# Tuning a minibinder against a bacterial BLUF domain protein

The binder covered a largely hydrophobic surface of a bacterial BLUF domain-containing protein, where a long helix lay beside several strands and a tryptophan-bearing loop.

Target sequence: MKRIRYISSFAKPMTQADIQNIAEQAQQYNKEHGITGMLVASGTLFFQIIEGPEGTIDSLYSNIERDPRHTNVLLLSSESGDIDRICPDWSMHKIDLSLMEQEKVAPIKVLLQMVFTQSQLVENAINALERYAWGEFISIDATE

Starting binder, 79 residues: MSLAEFEKKLEELRNFLKSAKSAYESSSSDDDGDDFYVYFFGDDDDDDAARELKILLDIMQVLLDFAEENFEKLVRLSQ

A model of the two together, with the target as the first chain:
């Protein structure tokens, strides 16, 4: 049994119909594969929880990572072993934060945006350091 | 957002989550200021509402833990 939590993003905000279609496709797939889960939508960001057989979850996440529709996929947590489901009876439960009273959901929206934005800053800084080190290495390399 | 602002915001959200979890655990907060469950879902007796709140609190905890990890990385990278 395995459970993962991840954020994914799309290039532009999703319509209500887009979010519904994503949830419905996930519900169908999850029902067929013994997966339960939950989707929280906020603008272009989706927070998802999926749980099921470990091999099935690993295969699904690998496909999500390769899906060109996502601009970024960020794994937040991974749990495996003898664990109980937290989304039993839900093939993919949808919560769209844009449809709720905004002052009530503001803390979750802020956290979601903070995690995504700051993770991009960390990734960009690491990539810049790698490019700098690589450029410095090439500049020196001709003599070593 | 600066690293100082980021850290301050994390502390505010952590305190909010701590209060929300305490209110959820007591489940019968009188009408003082700790009616987080009623604030989020109203006072309906919908079984899904209670489960959604528990999961939303889990989501917030996971996000806070990850945000703190990001903060630590940003501090190290700024050195």
């Amino acid at each position: 049994m395995k459970r993962i939590r991840y954020i994914s993003s799309f290039a532009k905000p999703m319509t209500q119909a887009d979010i519904q279609n994503i949830a419905e496709q996930a519900q169908q797939y999850n029902k067929e594969h013994g997966i339960t889960g939950m989707l929280v939508a906020s603008g272009t960001l989706f927070f998802q929880i999926i749980e099921g057989p470990e091999g099935t979850i690993d295969s699904l996440y690998s496909n999500i990572e390769r899906d060109p529709r996502h601009t970024n996929v960020l794994l937040l947590s991974s749990e495996s072993g003898d664990i109980d489901r937290i989304c039993p009876d839900w093939s993919m439960h949808k919560i769209d934060l844009s449809l709720m009273e905004q002052e009530k959901v503001a803390p979750i929206k802020v956290l979601l945006q903070m995690v995504f934005t700051q993770s991009q800053l960390v990734e960009n800084a690491i990539n810049a350091l790698e490019r700098y080190a690589w450029g410095e290495f090439i500049s020196i390399d001709a003599t070593e | 957002m600066s690293l100082a602002e980021f850290e301050k915001k994390l502390e505010e959200l952590r305190n909010f989550l701590k209060s929300a979890k305490s209110a959820y655990e007591s489940s019968s907060s009188d009408d003082d200021g700790d009616d987080f469950y009623v604030y989020f879902f109203g006072d309906d007796d919908d079984d899904d509402a209670a489960r959604e709140l528990k999961i939303l609190l889990d989501i917030m905890q996971v996000l806070l833990d990850f945000a703190e990890e990001n903060f630590e990385k940003l501090v190290r990278l700024s050195q």

The binder's third helix made most of the contacts, while its first rested against the target helix. All structures and outcomes here were computed predictions, and none was checked by experiment. Each design was built from, and compared with, the best design so far. Substituted positions always belong to the binder.

## 1. Positions 66 and 74

This design put tyrosine in place of Phe66, which touched target Leu74, Leu76 and Val115, and isoleucine in place of the binder's own Leu74, which touched target Gln118, Leu121 and Val122. It was a comparable predicted binder, so the starting design stayed. Tyrosine kept the ring's partners, while isoleucine lost target Leu121.

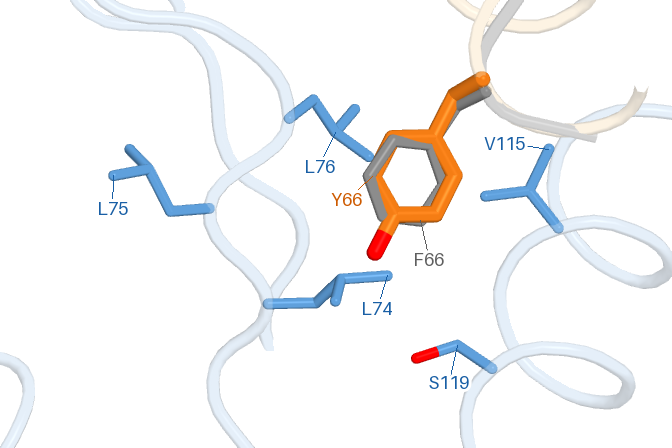
Tyrosine (new, orange) in place of Phe66 (old, gray), with target Leu74, Leu76 and Val115 (blue). Each close-up shows one of several predicted models, with close polar atoms joined by dashes; some don't hold up in repeat predictions, and the text doesn't count them.

## 2. Positions 40 and 52

Tyrosine went in place of Phe40, which grazed target Lys104, Val105 and Ile108, and histidine in place of Glu52, which hydrogen-bonded to target His93 and touched Ile95. Predicted binding hardly moved. Histidine preserved the hydrogen bond and traded target Ile95 for Trp90; Tyr40 stayed peripheral.

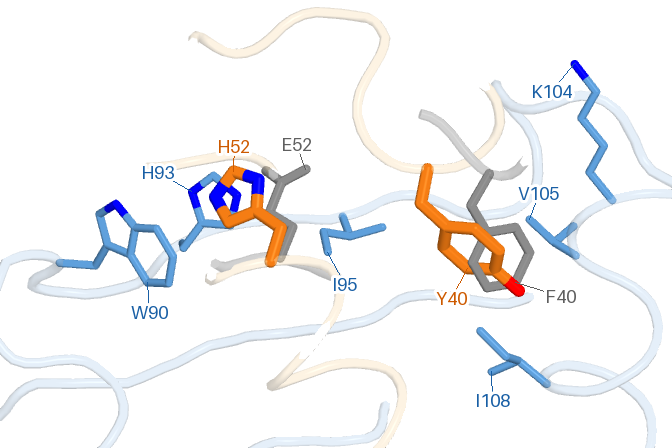
Histidine in place of Glu52 and tyrosine in place of Phe40, with target His93 and Lys104.

## 3. Positions 48 and 70

Next came methionine in place of Asp48, beside target Trp90, and serine in place of Asn70, which touched target Gln118 and hydrogen-bonded to Ser119. The result was a similar predicted binder. Both packing contacts survived but the hydrogen bond disappeared, suggesting it contributed little.

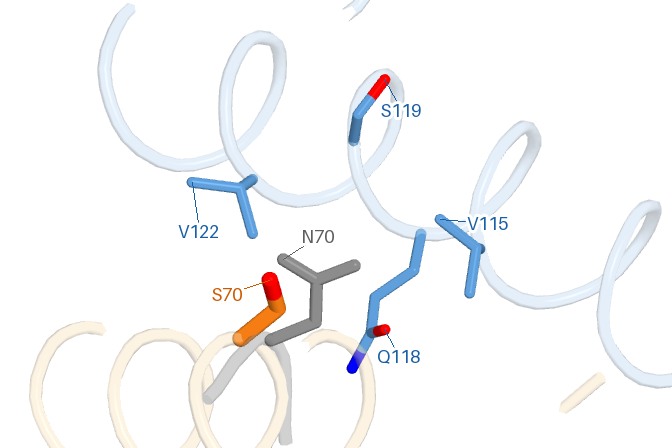
Serine in place of Asn70, with target Gln118 and Ser119.

## 4. Positions 16 and 41

Tyrosine went in place of both Phe16, which lay against target Pro107, and Phe41, which had no consistent partner. This was a better predicted binder and became the best design so far. Tyr16 still met target Pro107, and Tyr41 brushed target Met100. Binder Phe40 gained target Met100 and binder Phe6 gained target Leu121, so the benefit may have been indirect.

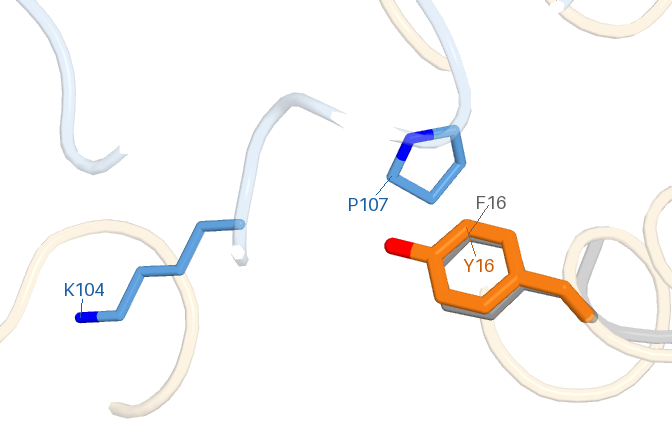
Tyrosine in place of Phe16, with target Lys104 and Pro107.

## 5. Positions 67 and 73

This design carried isoleucine in place of Ala67, which grazed target Met114, Val115 and Gln118, and histidine in place of Lys73, which touched target Val122. It was a poorer predicted binder. Ile67 engaged its neighbors more closely, but His73 lost contact and binder Asn70 lost its hydrogen bond. The added bulk may have nudged the helices apart.

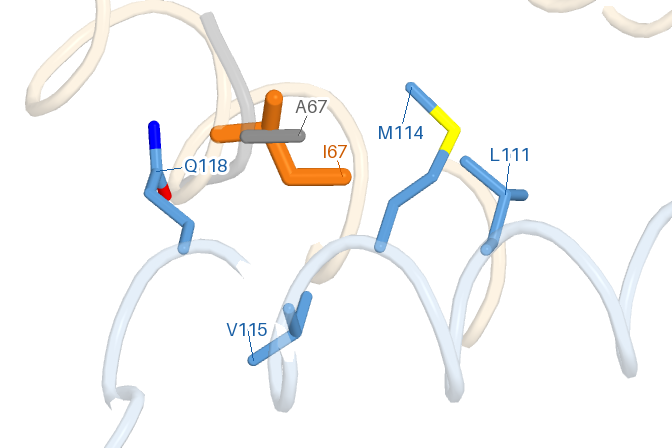
Isoleucine in place of Ala67, with target Met114, Val115 and Gln118.

## 6. Positions 16 and 51

Phenylalanine returned in place of Tyr16, on target Pro107, alongside glutamine in place of Arg51, on target Pro88 and Trp90. Predicted binding was about the same. Only the target Pro88 contact went, suggesting that the hydroxyl of binder Tyr16 was dispensable here.

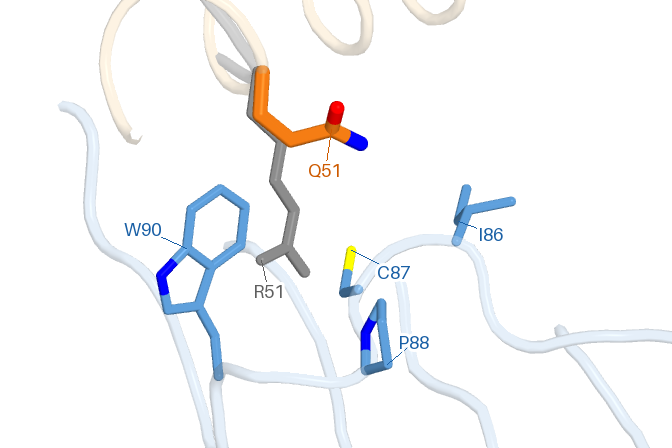
Glutamine in place of Arg51, with target Pro88 and Trp90.

## 7. Positions 51 and 66

The substitutions were proline in place of Arg51, against target Pro88 and Trp90, and tyrosine in place of Phe66, against target Leu74, Leu76 and Val115. They made a poorer predicted binder. Tyr66 held its contacts, but Pro51 only skimmed target Trp90. Proline lacks a backbone amide hydrogen and probably disturbed the third helix.

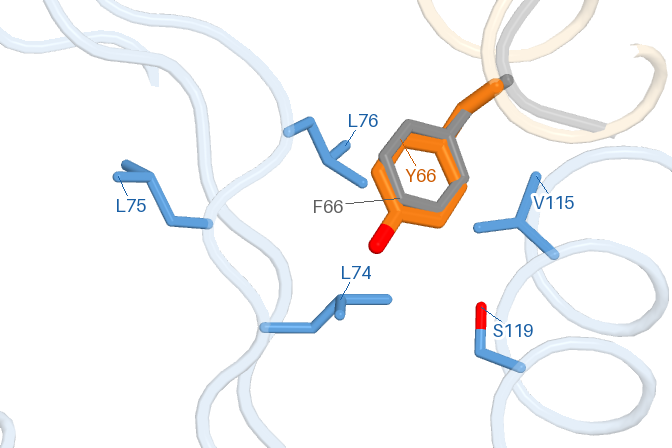
Tyrosine in place of Phe66, with target Leu74, Leu76 and Val115.

## 8. Positions 13 and 16

Isoleucine went in place of Leu13, which touched target Pro107, Leu111 and Met114, and leucine in place of Tyr16, also on target Pro107. A poorer predicted binder resulted. Ile13 exchanged target Pro107 for Val110, while Leu16 kept its partner. Either a beta-branched residue in the helix or the loss of a flat ring against proline could have been responsible.

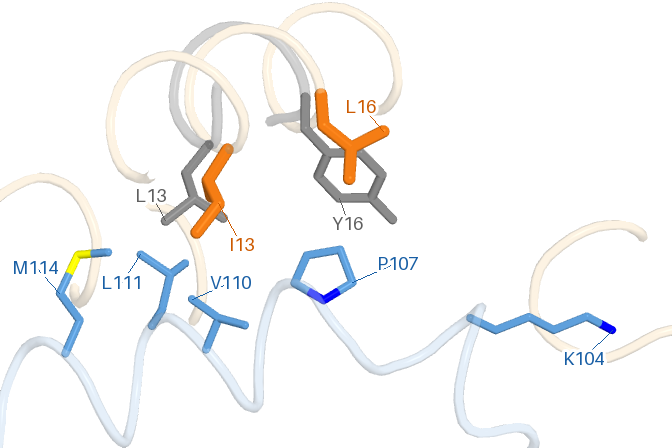
Isoleucine in place of Leu13 and leucine in place of Tyr16, with target Pro107, Val110 and Leu111.

## 9. Positions 16 and 66

This design combined proline in place of Tyr16, on target Pro107, with tyrosine in place of Phe66, on target Leu74, Leu76 and Val115. It was a far poorer predicted binder and could not be placed reliably on the target. Since Tyr66 was tolerated in design 1, proline disrupting the first helix seemed the likelier cause.

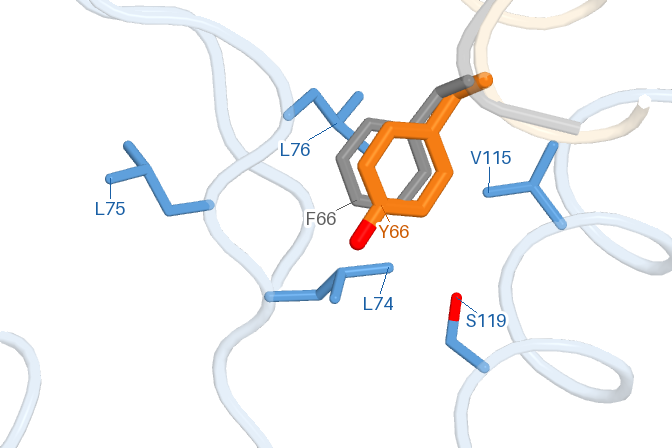
Tyrosine in place of Phe66, with target Leu74, Leu76 and Val115.

## 10. Positions 56 and 67

Asparagine went in place of Leu56, which touched target Ile95, and isoleucine in place of Ala67, near target Met114, Val115 and Gln118. The pair gave a much poorer predicted binder, with no dependable binding geometry. A polar amide in hydrophobic surroundings may have compounded crowding at position 67.

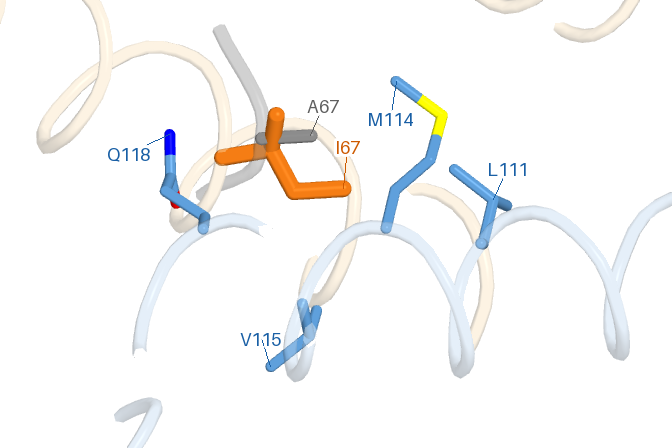
Isoleucine in place of Ala67, with target Met114, Val115 and Gln118.

## 11. Positions 16 and 77

Here histidine stood in place of Tyr16, on target Pro107, and asparagine in place of Leu77, on target Ile126. This was a far poorer predicted binder whose position remained uncertain. Both substitutions added polarity at nonpolar contacts, possibly loosening two separate anchors.

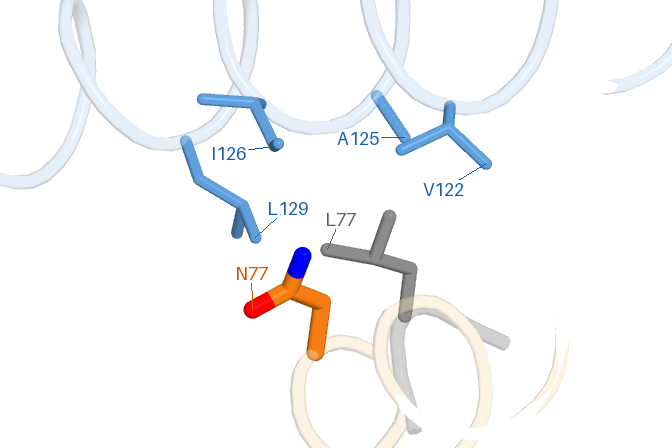
Asparagine in place of Leu77, with target Val122 and Ile126.

## 12. Positions 16 and 52

Phenylalanine went in place of Tyr16, on target Pro107, and histidine in place of Glu52, which met target His93 and Ile95. The design was a poorer predicted binder, although each substitution had appeared in a neutral pair. Local contacts matched those earlier designs, while binder Phe6, Lys9 and Phe40 lost partners and other residues gained some. The contacts offered no clear explanation.

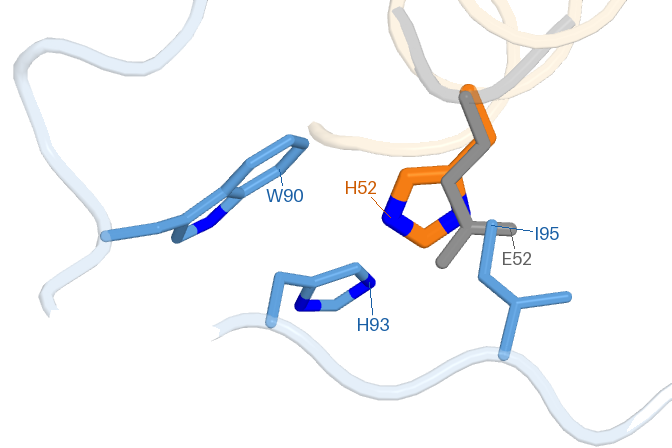
Histidine in place of Glu52, with target Trp90, His93 and Ile95.

## 13. Positions 59 and 70

This design put methionine in place of Ile59, which touched target Phe47 and Ile49, and leucine in place of Asn70, which touched target Gln118 and Val122 and hydrogen-bonded to Ser119. It was a far better predicted binder and became the best design so far.

Met59 reached target Val40, Phe47, Ile108 and Leu112, bridging strands and helix. Leu70 lay along target Val115, Gln118, Ser119 and Val122. Flexible methionine probably fitted the pocket more fully, and leucine's nonpolar surface may have outweighed the lost hydrogen bond, though neither was tested alone.

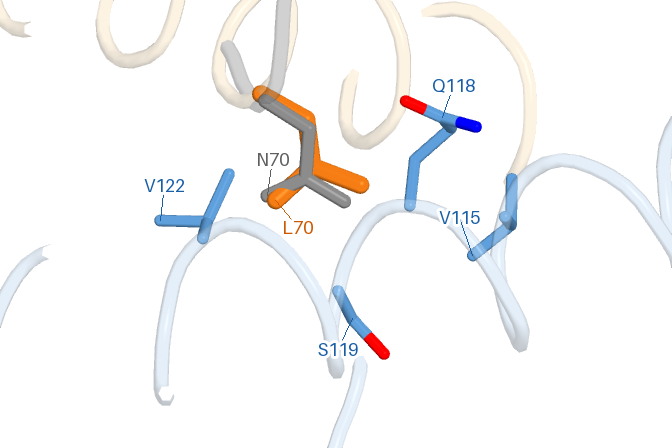
Leucine in place of Asn70, with target Val115, Gln118, Ser119 and Val122.

## 14. Positions 55 and 66

Leucine went in place of Ile55, against target Met38 and Trp90, and tyrosine in place of Phe66, against target Leu74, Leu76 and Val115. The result was a better predicted binder, and both were carried forward. Leu55 added target Ile86, binder Leu56 regained target Ile108, and Tyr66 kept the same partners. Leucine's shape may have improved the fit, but its contribution was not isolated.

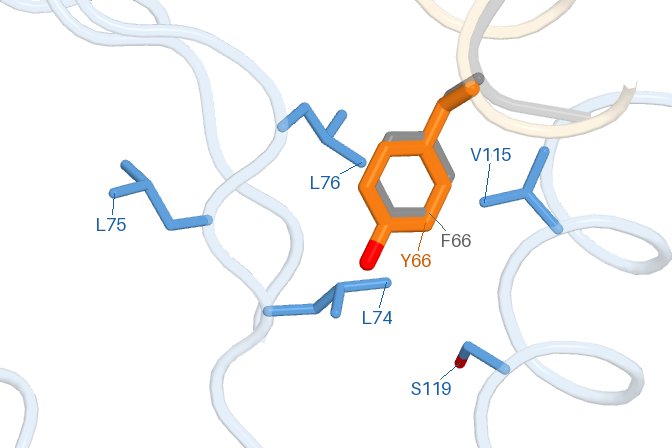
Tyrosine in place of Phe66, with target Leu74, Leu76 and Val115.

## 15. Positions 38 and 51

Tyrosine went in place of Val38, which had no regular partner, and lysine in place of Arg51, which touched target Trp90 and hydrogen-bonded to the target backbone at Pro88. This was a roughly equivalent predicted binder and was not kept. Tyr38 stayed unengaged, while Lys51 swapped the hydrogen bond for a salt bridge to target Asp89, apparently an even trade.

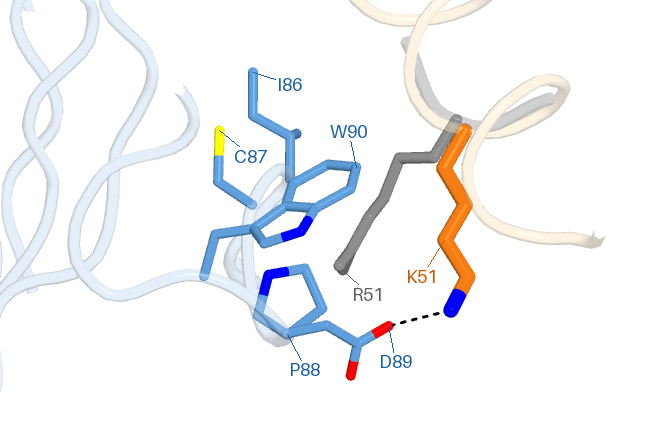
Lysine in place of Arg51, with target Pro88, Asp89 and Trp90.

## 16. Positions 13 and 74

The design had proline in place of Leu13, on target Pro107 and Leu111, and glutamate in place of binder Leu74, on target Leu121 and Val122. It proved a poorer predicted binder. Pro13 lost target Pro107, and Glu74 lost target Leu121 while hydrogen-bonding to target Gln118. Helix distortion and a charge on a nonpolar patch were both plausible costs.

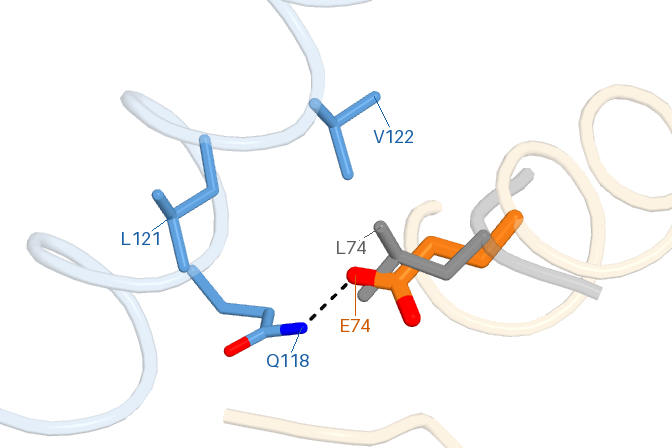
Glutamate in place of binder Leu74, with target Gln118, Leu121 and Val122.

## 17. Positions 59 and 63

Glutamine went in place of Met59, which touched target Val40, Phe47, Ile108 and Leu112, and phenylalanine in place of Leu63, which touched target Leu111, Leu112 and Val115. This made a far poorer predicted binder. Gln59 left methionine's partners for target Met38, Ile49 and a hydrogen bond to Arg5. Phe63 reached target Ile7, Phe47 and Leu76 but lost Val115. Polarity and bulk probably disrupted the central packing despite these new contacts.

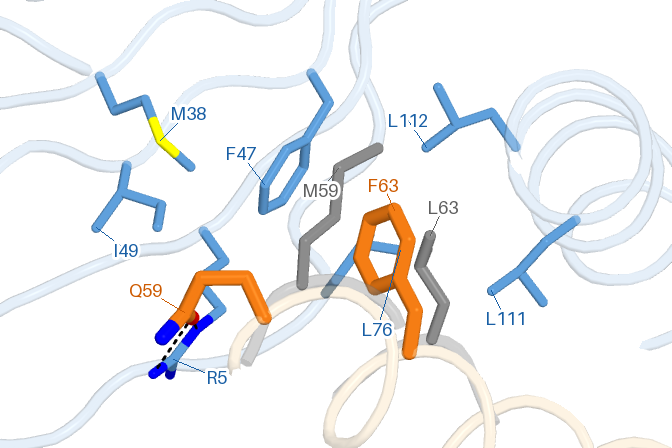
Glutamine in place of Met59 and phenylalanine in place of Leu63, with target Arg5, Phe47 and Leu112.

## The resulting binder and what the predictions favor

Design 14 was the best overall, a far better predicted binder than the start, with a confidently modelled interface. It carried Tyr16, Tyr41, Leu55, Met59, Tyr66 and Leu70.

Final sequence: MSLAEFEKKLEELRNYLKSAKSAYESSSSDDDGDDFYVYFYGDDDDDDAARELKLLLDMMQVLLDYAEELFEKLVRLSQ

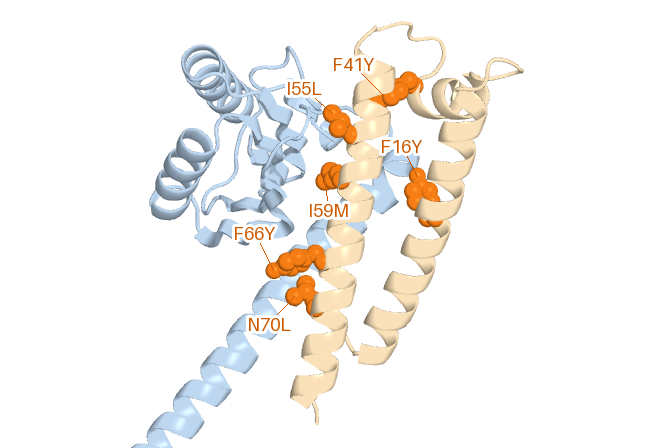
The final complex, with the target pale blue, the binder pale orange and substituted side chains as orange spheres.

The predictions favor a continuous hydrophobic face on the binder's third helix: leucine at 55 by target Trp90, methionine at 59 between target Phe47 and Leu112, an aromatic ring at 66, and leucine at 70 by target Val115 and Val122. Binder Leu56, Met60, Leu63, Leu74 and Leu77 complete that face. On the first helix, they favor Leu13 and an aromatic ring at 16 over target Pro107, with binder Phe6 and Leu10 covering target Met114.

Polar contacts flank this core. Binder Glu52 pairs with target His93, binder Asp58 (never varied) pairs with target Arg5, and position 51 accepts arginine, lysine or glutamine. With the caveat that substitutions came in pairs, the predictions disfavor proline within these helices, extra bulk at 63 or 67, and polar side chains at 56, 59, 74 or 77.